Fitting an antibody Fv to a bacterial STAS domain

A tryptophan sits on a helix of this target, a STAS domain protein from Enterobacteriaceae, with leucines and alanines nearby and charged loops alongside. The starting binder was an antibody Fv that reached across both kinds of surface. All structures and binding outcomes here were computed, and none was checked by experiment.

The target sequence: MTPQLTWTREADTLVLAGELDQDVLAPLWDARVEAMNGVTRIDLSQISRVDTGGLALLAHLVNQAKKQGNAVSLSGVNDKVYALAQLYNLPEDVLPRM

The starting Fv: VH: EVQLQQSGPVLVKPGASVKISCKASGYTFTDFDMHWVRQSNGKSLEWIGRINPESGSTSYKHNFKDKASLTVDKSSSTAYMELHSLTSEDSAVYYCARSDFAYWGQGTTLTVSS VL: QAVVTQESALTTSPGETVTLTCRSSTGAAIFPPGVNWVQEKPDHLFTGLIAGPFIRLPGVPARFSGSLIGDKAALTITGAQTEDEAIYFCALLFNRVRVFGGGTKLTVL

Here is the predicted structure of the unmutated complex.
Amino acid sequence: MTPQLTWTREADTLVLAGELDQDVLAPLWDARVEAMNGVTRIDLSQISRVDTGGLALLAHLVNQAKKQGNAVSLSGVNDKVYALAQLYNLPEDVLPRM
Amino acid sequence: EVQLQQSGPVLVKPGASVKISCKASGYTFTDFDMHWVRQSNGKSLEWIGRINPESGSTSYKHNFKDKASLTVDKSSSTAYMELHSLTSEDSAVYYCARSDFAYWGQGTTLTVSS
Amino acid sequence: QAVVTQESALTTSPGETVTLTCRSSTGAAIFPPGVNWVQEKPDHLFTGLIAGPFIRLPGVPARFSGSLIGDKAALTITGAQTEDEAIYFCALLFNRVRVFGGGTKLTVL
């Protein structure tokens, strides 16, 4: 069994671990409303891989939080996530970085 | 510059196996899954499967589970697809594509002729 | 087993806005991170345009945009150009399996 995407809640922070790629995103996608309830920060410090599907999910989670009345920022953005966000010219308002 | 360089065209008889290579350059090979897709007779694209080059994990479309085997060689940044028990219906152009589908190989023409 | 449905052909003119659509034949909801749009130009030249379903991939002109409209993924070309004449494929992701649509032949006259 390959590494999967997991998430845990620590106060107002959603902590993601594993990989953010298209093939493992579905469980978090299905749980997104409950997972993002009351969240103001998404911590990526334990993410080892990311692709464009993963970036798209993050952007959607930020938008979901806005719909719930919360401002959300990303923390623990590693060099790989940062490089992909820069490569695809994703603006700060789509992926708010701390 | 990202580049996916595939091995050359192949002509084989029915029942044979063939191994197609896809050498990646211009990016970190293990950061993206590699996908394999075929196009038969200029028709629609048919997804075959993908491989995670870091872990070796694979997934396949159901009808390709016994037809294709995907592997990688991390040291040479090369993905491989082996096709088994070939029939004339397997004649097509086969492509590798990086997981975002931004970059595709040039295609490998497979002809299975009796 | 899902079939991905696209318009078989569309015709537009330079400067016009055209929208191509992509949906599951069963009406299943789109999984947005799994959406891809790919362009095939003559001599089997494939390039990616859009991922997940609004990220414009590197080097893709700004006139291309992706969106979701109801149960469909959409590719919009705002101000079509003659070089946009091509076949456009979408791919959707169902339970770890990708399914390509049949492709839309776009003619720009």

Numbering runs sequentially along each chain rather than following an antibody scheme. Binder residues carry VH or VL, and all others belong to the target. Each mutant was made from the incumbent, the best design up to that point, and compared with it.

The first edit was VL Phe31→Asn, in CDR-L1, where the ring lay against the target's Leu25, Ala26 and Trp29. So, this mutant versus the incumbent: it was predicted to bind more weakly. The asparagine kept only Trp29. A small polar side chain probably covered this greasy patch too poorly, even with a new hydrogen bond from VL Asn36 to Gln22.

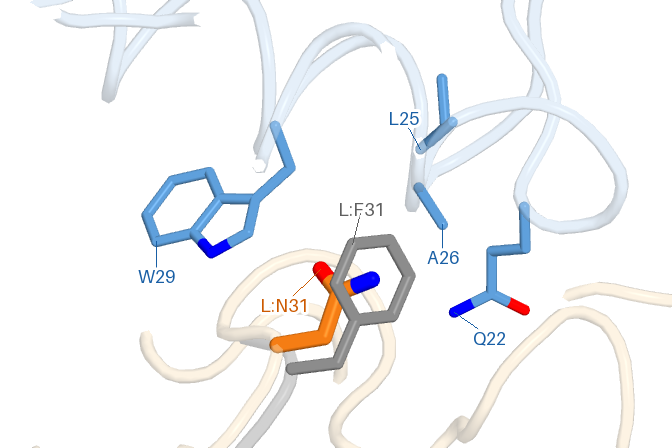
VL Phe31→Asn beside Gln22, Leu25, Ala26 and Trp29, with the old side chain gray, the new one orange and the target's residues blue. Each close-up shows one of several predicted models, with close polar atoms joined by dashes; the description keeps to bonds found in a majority of the models.

VH Arg98→Tyr changed a CDR-H3 residue that only grazed Tyr88. In this mutant, predicted recognition of the target was essentially intact. The tyrosine rested on Leu87 while VL Ile55 lost Leu90, perhaps an even trade. The incumbent stayed.

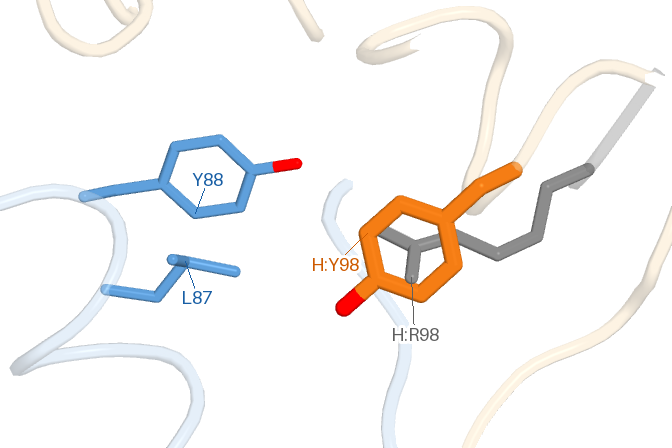
VH Arg98→Tyr near the target's Leu87 and Tyr88.

VH Asp33→Asn neutralized a CDR-H1 acid that formed a salt bridge with Arg49 but sat near the like charges of Asp21 and Asp23. The short version: likely no change in binding. The amide hydrogen-bonded to Asp23 and Arg49, so relief from repulsion may have offset the lost bridge. The edit was not kept.

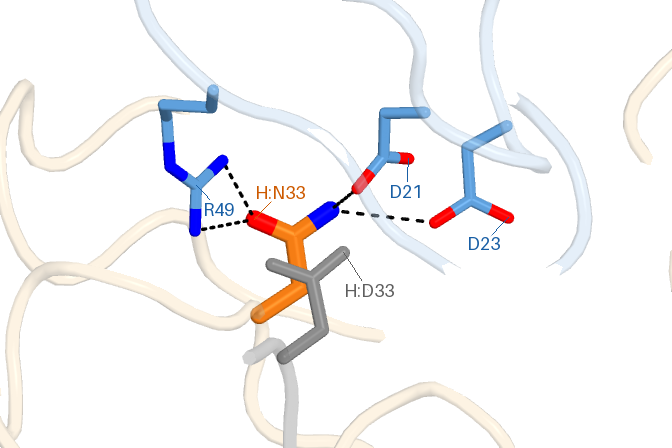
VH Asp33→Asn among the target's Asp21, Asp23 and Arg49.

VL Pro33→Phe enlarged a CDR-L1 residue touching Leu25, Trp29, Gly53 and Leu57. Against the incumbent, the mutant was predicted to bind more tightly, and it took over. The phenylalanine held those contacts, reached Ala56 and His60, and made a backbone hydrogen bond to Gln22. It presumably filled the hydrophobic space between the helices more completely.

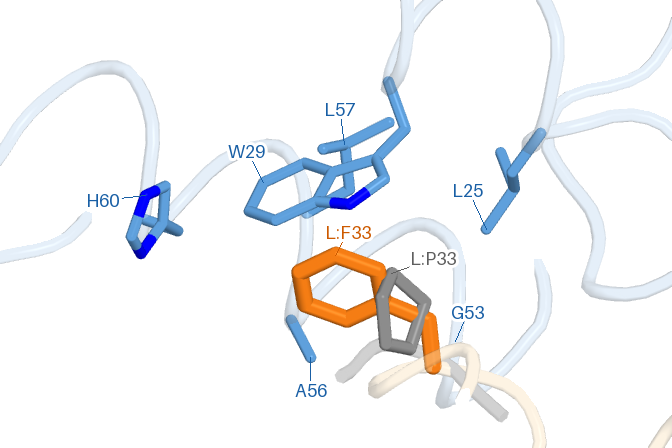
VL Pro33→Phe with the target's Leu25, Trp29, Gly53, Ala56, Leu57 and His60.

VH Asp33→Asn came up again on this new background, where the acid still bridged to Arg49 and lay near Asp23. Modelled recognition was poorer. The asparagine hydrogen-bonded to Glu19, Asp21 and Arg49, but VL Phe33 lost Leu25 and VL Leu93 lost Gln22. The same edit may cost more once its surroundings have shifted.

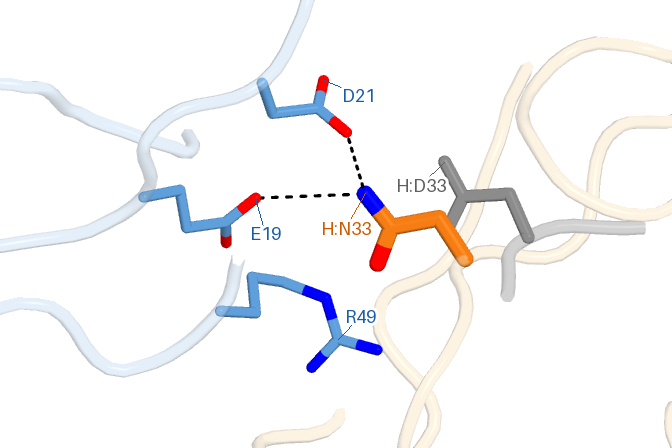
VH Asp33→Asn with the target's Glu19, Asp21 and Arg49.

VL Leu57→Gln replaced a CDR-L2 leucine that leaned on Tyr88. In short, binding was likely worse. The glutamine hardly met the ring, suggesting that Tyr88 favors a nonpolar neighbor here.

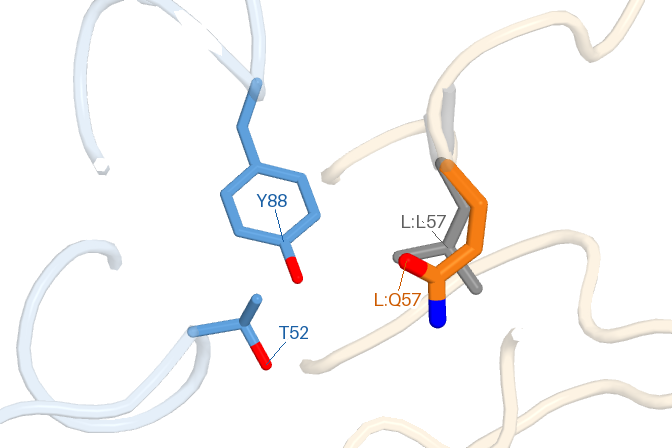
VL Leu57→Gln near the target's Thr52 and Tyr88.

VH Phe101→Tyr added a hydroxyl to a CDR-H3 residue with no lasting target contact. This mutant was predicted to bind more tightly and became the incumbent. The tyrosine made no steady contact either, so direct contacts do not explain the gain. Elsewhere, VH Arg50 acquired a salt bridge to Asp21 and VH Asp33 was no longer close to Asp23, hinting at an indirect effect.

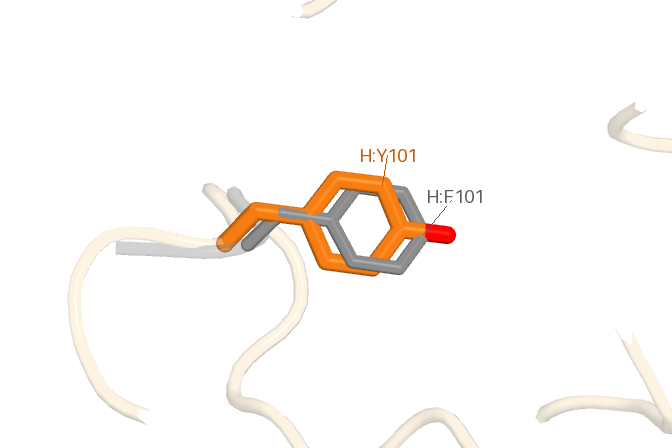
VH Phe101→Tyr, with no target residue close enough to be drawn.

VL Arg98→Tyr altered a CDR-L3 arginine that hydrogen-bonded to Gln22 and formed a salt bridge with Asp23. Predicted recognition was far poorer. The tyrosine preserved the hydrogen bond but not the bridge, and the link from VH Arg50 to Asp21 vanished too. This acidic loop seems to need positive charge opposite it.

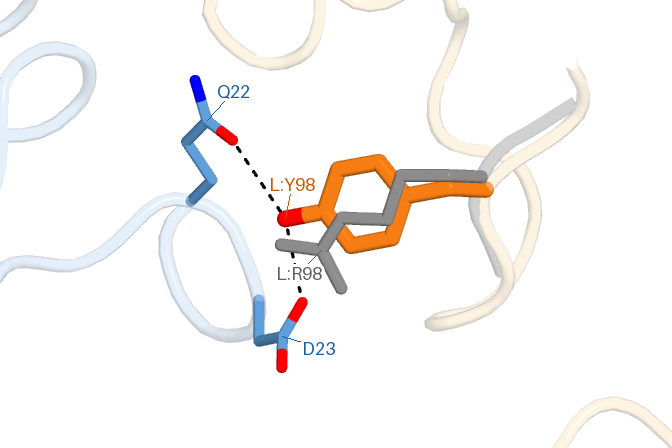
VL Arg98→Tyr facing the target's Gln22 and Asp23.

VL Phe33→Pro and VL Arg96→Gly came together. The ring had spanned Trp29, Gly53, Ala56, Leu57 and His60, and the CDR-L3 arginine had lain against Asp23. The short version: likely much worse binding. Proline touched Leu25 but gave up Ala56, His60 and the backbone bond to Gln22, while glycine held no contact. Undoing an earlier gain probably hurt, though the edits' shares cannot be separated.

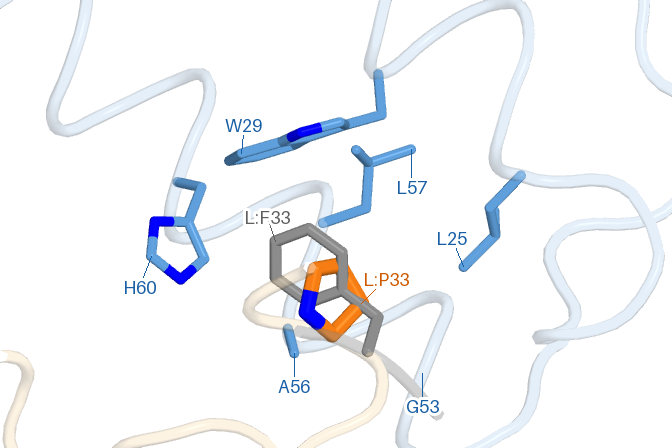
VL Phe33→Pro with the target's Leu25, Trp29, Gly53, Ala56, Leu57 and His60.

VH Ser57→Ile was paired with VL Leu93→Lys. The CDR-H2 serine had hydrogen-bonded to the backbone of Met1, and the CDR-L3 leucine had touched Gln22. Next to the incumbent, this mutant was predicted to bind far more weakly. Isoleucine lost the Met1 bond, and although lysine formed a salt bridge with Asp23, VH Arg50 lost its own to Asp21. Either edit could be responsible, but an added bridge was evidently not enough.

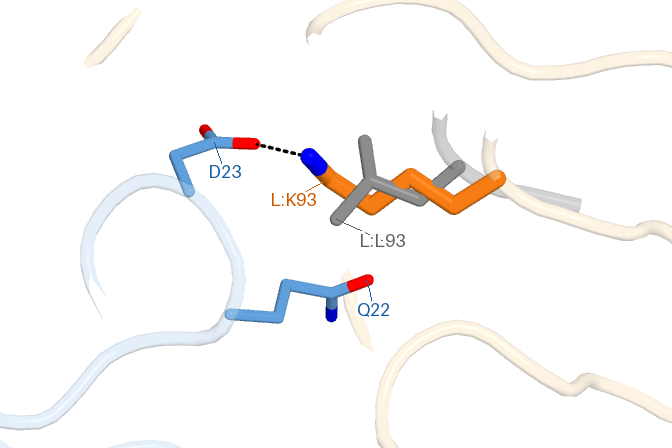
VL Leu93→Lys beside the target's Gln22 and Asp23.

VL Pro32→Tyr and VL Phe33→Tyr changed neighbors that both touched Trp29, the phenylalanine also reaching the helix that carries Ala56. Modelled recognition was poorer. Both tyrosines met Trp29, and VL Tyr33 hydrogen-bonded to the backbone of Ala26, but it no longer touched Ala56, Leu57 or His60. Its hydroxyl may have drawn the ring away, or the loop may have missed its proline.

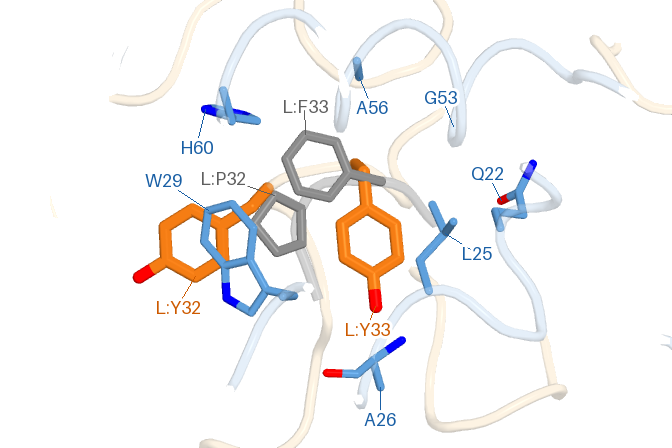
VL Pro32→Tyr and VL Phe33→Tyr around the target's Leu25, Ala26, Trp29, Ala56 and His60.

VL Gly52→Leu put a side chain on a CDR-L2 residue that just brushed Ala56. In brief, binding was likely worse. The leucine contacted Thr52 and Ala56, but VL Ala51 and VL Ile55 lost Thr52, and VL Phe33 lost Gly53. The added bulk appears to have displaced its neighbors.

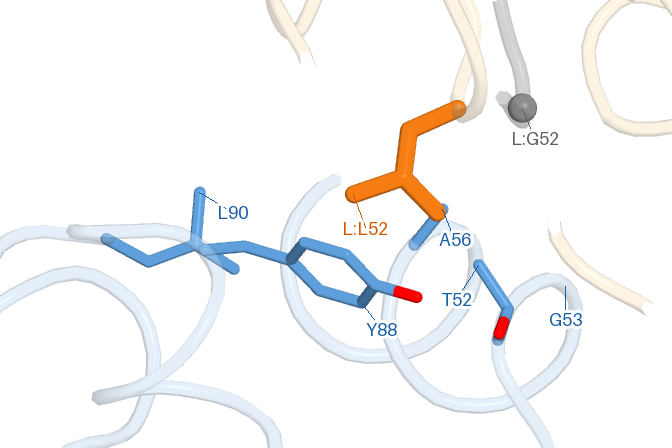
VL Gly52→Leu near the target's Thr52, Gly53, Ala56, Tyr88 and Leu90.

VH Asp33→Asn returned alongside VL Arg96→Ser, removing the acid that bridged to Arg49 and the arginine that rested on Asp23. Compared with the incumbent, the mutant was predicted to bind far more weakly. Asparagine hydrogen-bonded to Arg49 and serine to the backbone of Asp23, while VH Arg50 lost its bridge to Asp21. Neutral hydrogen bonds may have been poor substitutes for the charges, though neither edit was tested alone on this background.

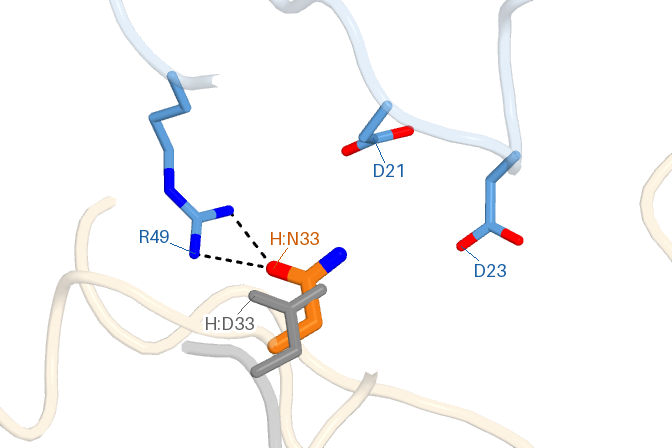
VH Asp33→Asn opposite the target's Asp21, Asp23 and Arg49.

VH Ser99→Glu in CDR-H3 and VL Pro53→Thr in CDR-L2 changed residues that had no steady hold on the target. Predicted recognition was better, and both edits entered the incumbent. The glutamate lay against Asp51 and Thr52 and hydrogen-bonded to both the side chain and backbone of Thr52, while the new threonine only skimmed His60. Those bonds plausibly outweighed repulsion from Asp51, but the credit belongs to the pair.

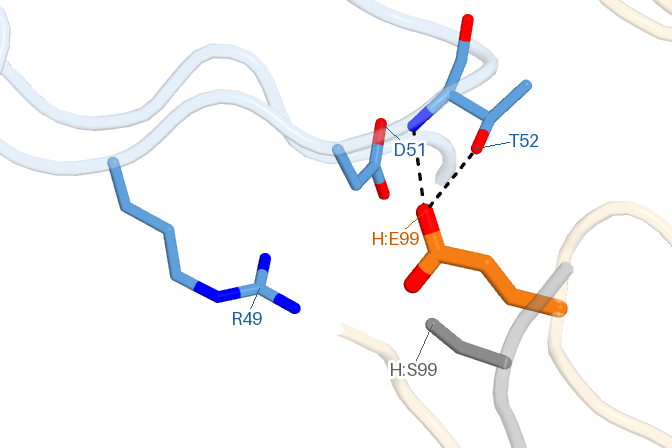
VH Ser99→Glu with the target's Arg49, Asp51 and Thr52.

VH Glu99→Met then exchanged that Thr52-bonded carboxylate for a nonpolar chain of similar length. The short version: likely much worse binding. Methionine touched only Asp51, and VH Asp100 lost its contact with Thr52 as well. This suggests that the position depends on hydrogen bonding more than on bulk.

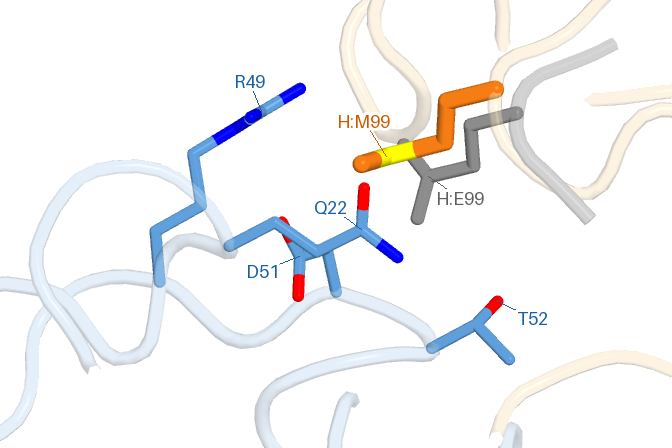
VH Glu99→Met near the target's Gln22, Arg49, Asp51 and Thr52.

VL Phe31→Met revisited the ring that now lay on Ala26 and Trp29. Mutant and incumbent were predicted to bind about equally, so the phenylalanine stayed. Methionine maintained both contacts. Taken with the earlier asparagine, this implies a need for a sizable nonpolar group, aromatic or not.

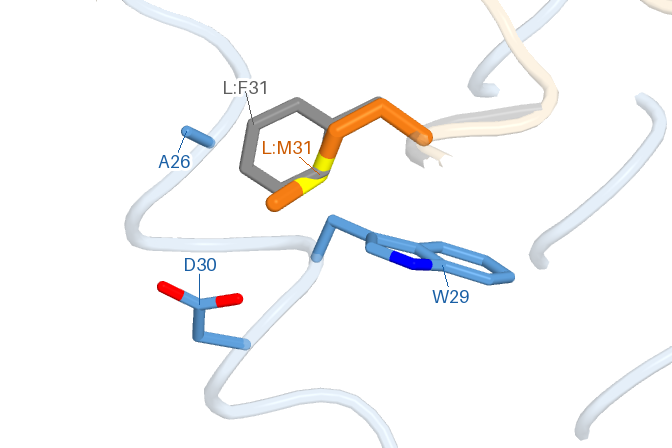
VL Phe31→Met beside the target's Ala26, Trp29 and Asp30.

VH Asp33→Tyr replaced the acid that bridged to Arg49, by now near both Asp21 and Asp51. Modelled recognition was poorer. The tyrosine touched Arg49 and hydrogen-bonded to Asp21, and VH Glu99 picked up a bridge to Arg49, but VH Arg50 lost its bridge to Asp21. The ring may have crowded this network of charges.

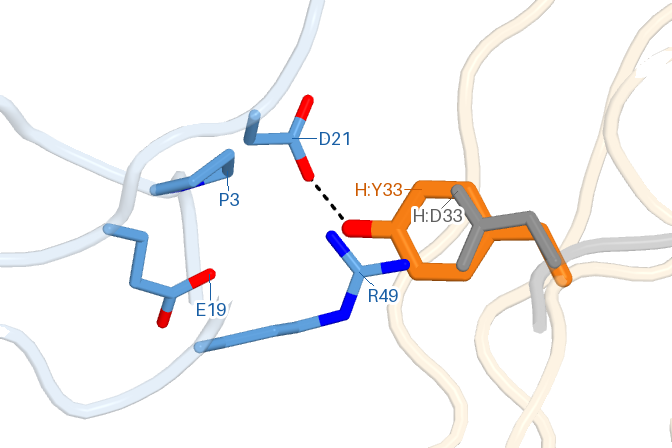
VH Asp33→Tyr among the target's Pro3, Glu19, Asp21 and Arg49.

The best design overall carried VH Ser99→Glu, VH Phe101→Tyr, VL Pro33→Phe and VL Pro53→Thr. It was predicted to bind far better than the start, with a confidently modelled interface.

Its sequence: VH: EVQLQQSGPVLVKPGASVKISCKASGYTFTDFDMHWVRQSNGKSLEWIGRINPESGSTSYKHNFKDKASLTVDKSSSTAYMELHSLTSEDSAVYYCAREDYAYWGQGTTLTVSS VL: QAVVTQESALTTSPGETVTLTCRSSTGAAIFPFGVNWVQEKPDHLFTGLIAGTFIRLPGVPARFSGSLIGDKAALTITGAQTEDEAIYFCALLFNRVRVFGGGTKLTVL

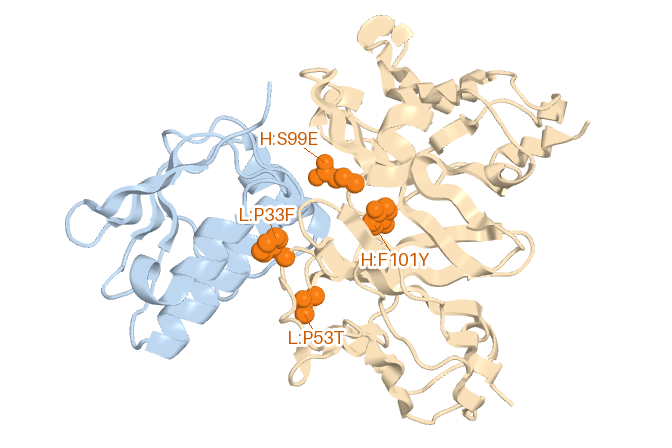
The final complex, with the target pale blue, the binder pale orange and the side chains that differ from the start as orange spheres.

The predictions favor a binder that covers the target's helices with nonpolar side chains: phenylalanine at VL 33 against Leu25, Trp29, Ala56 and Leu57, phenylalanine or methionine at VL 31 over Ala26 and Trp29, and leucine at VL 57 on Tyr88. At the loops they favor glutamate at VH 99 bonded to Thr52, aspartate at VH 33 opposite Arg49, and arginines at VH 50, VL 96 and VL 98 facing the stretch from Asp21 to Asp23. Of those arginines, only VL 98 was changed alone, though the bridge from VH Arg50 to Asp21 disappeared in many weaker mutants. Tyrosine was also preferred at VH 101, apparently for indirect reasons. The predictions argue against polar amides on the hydrophobic patches, bulk at VL 52, and stripping charges from the polar side, even where a nearby like charge makes one look out of place.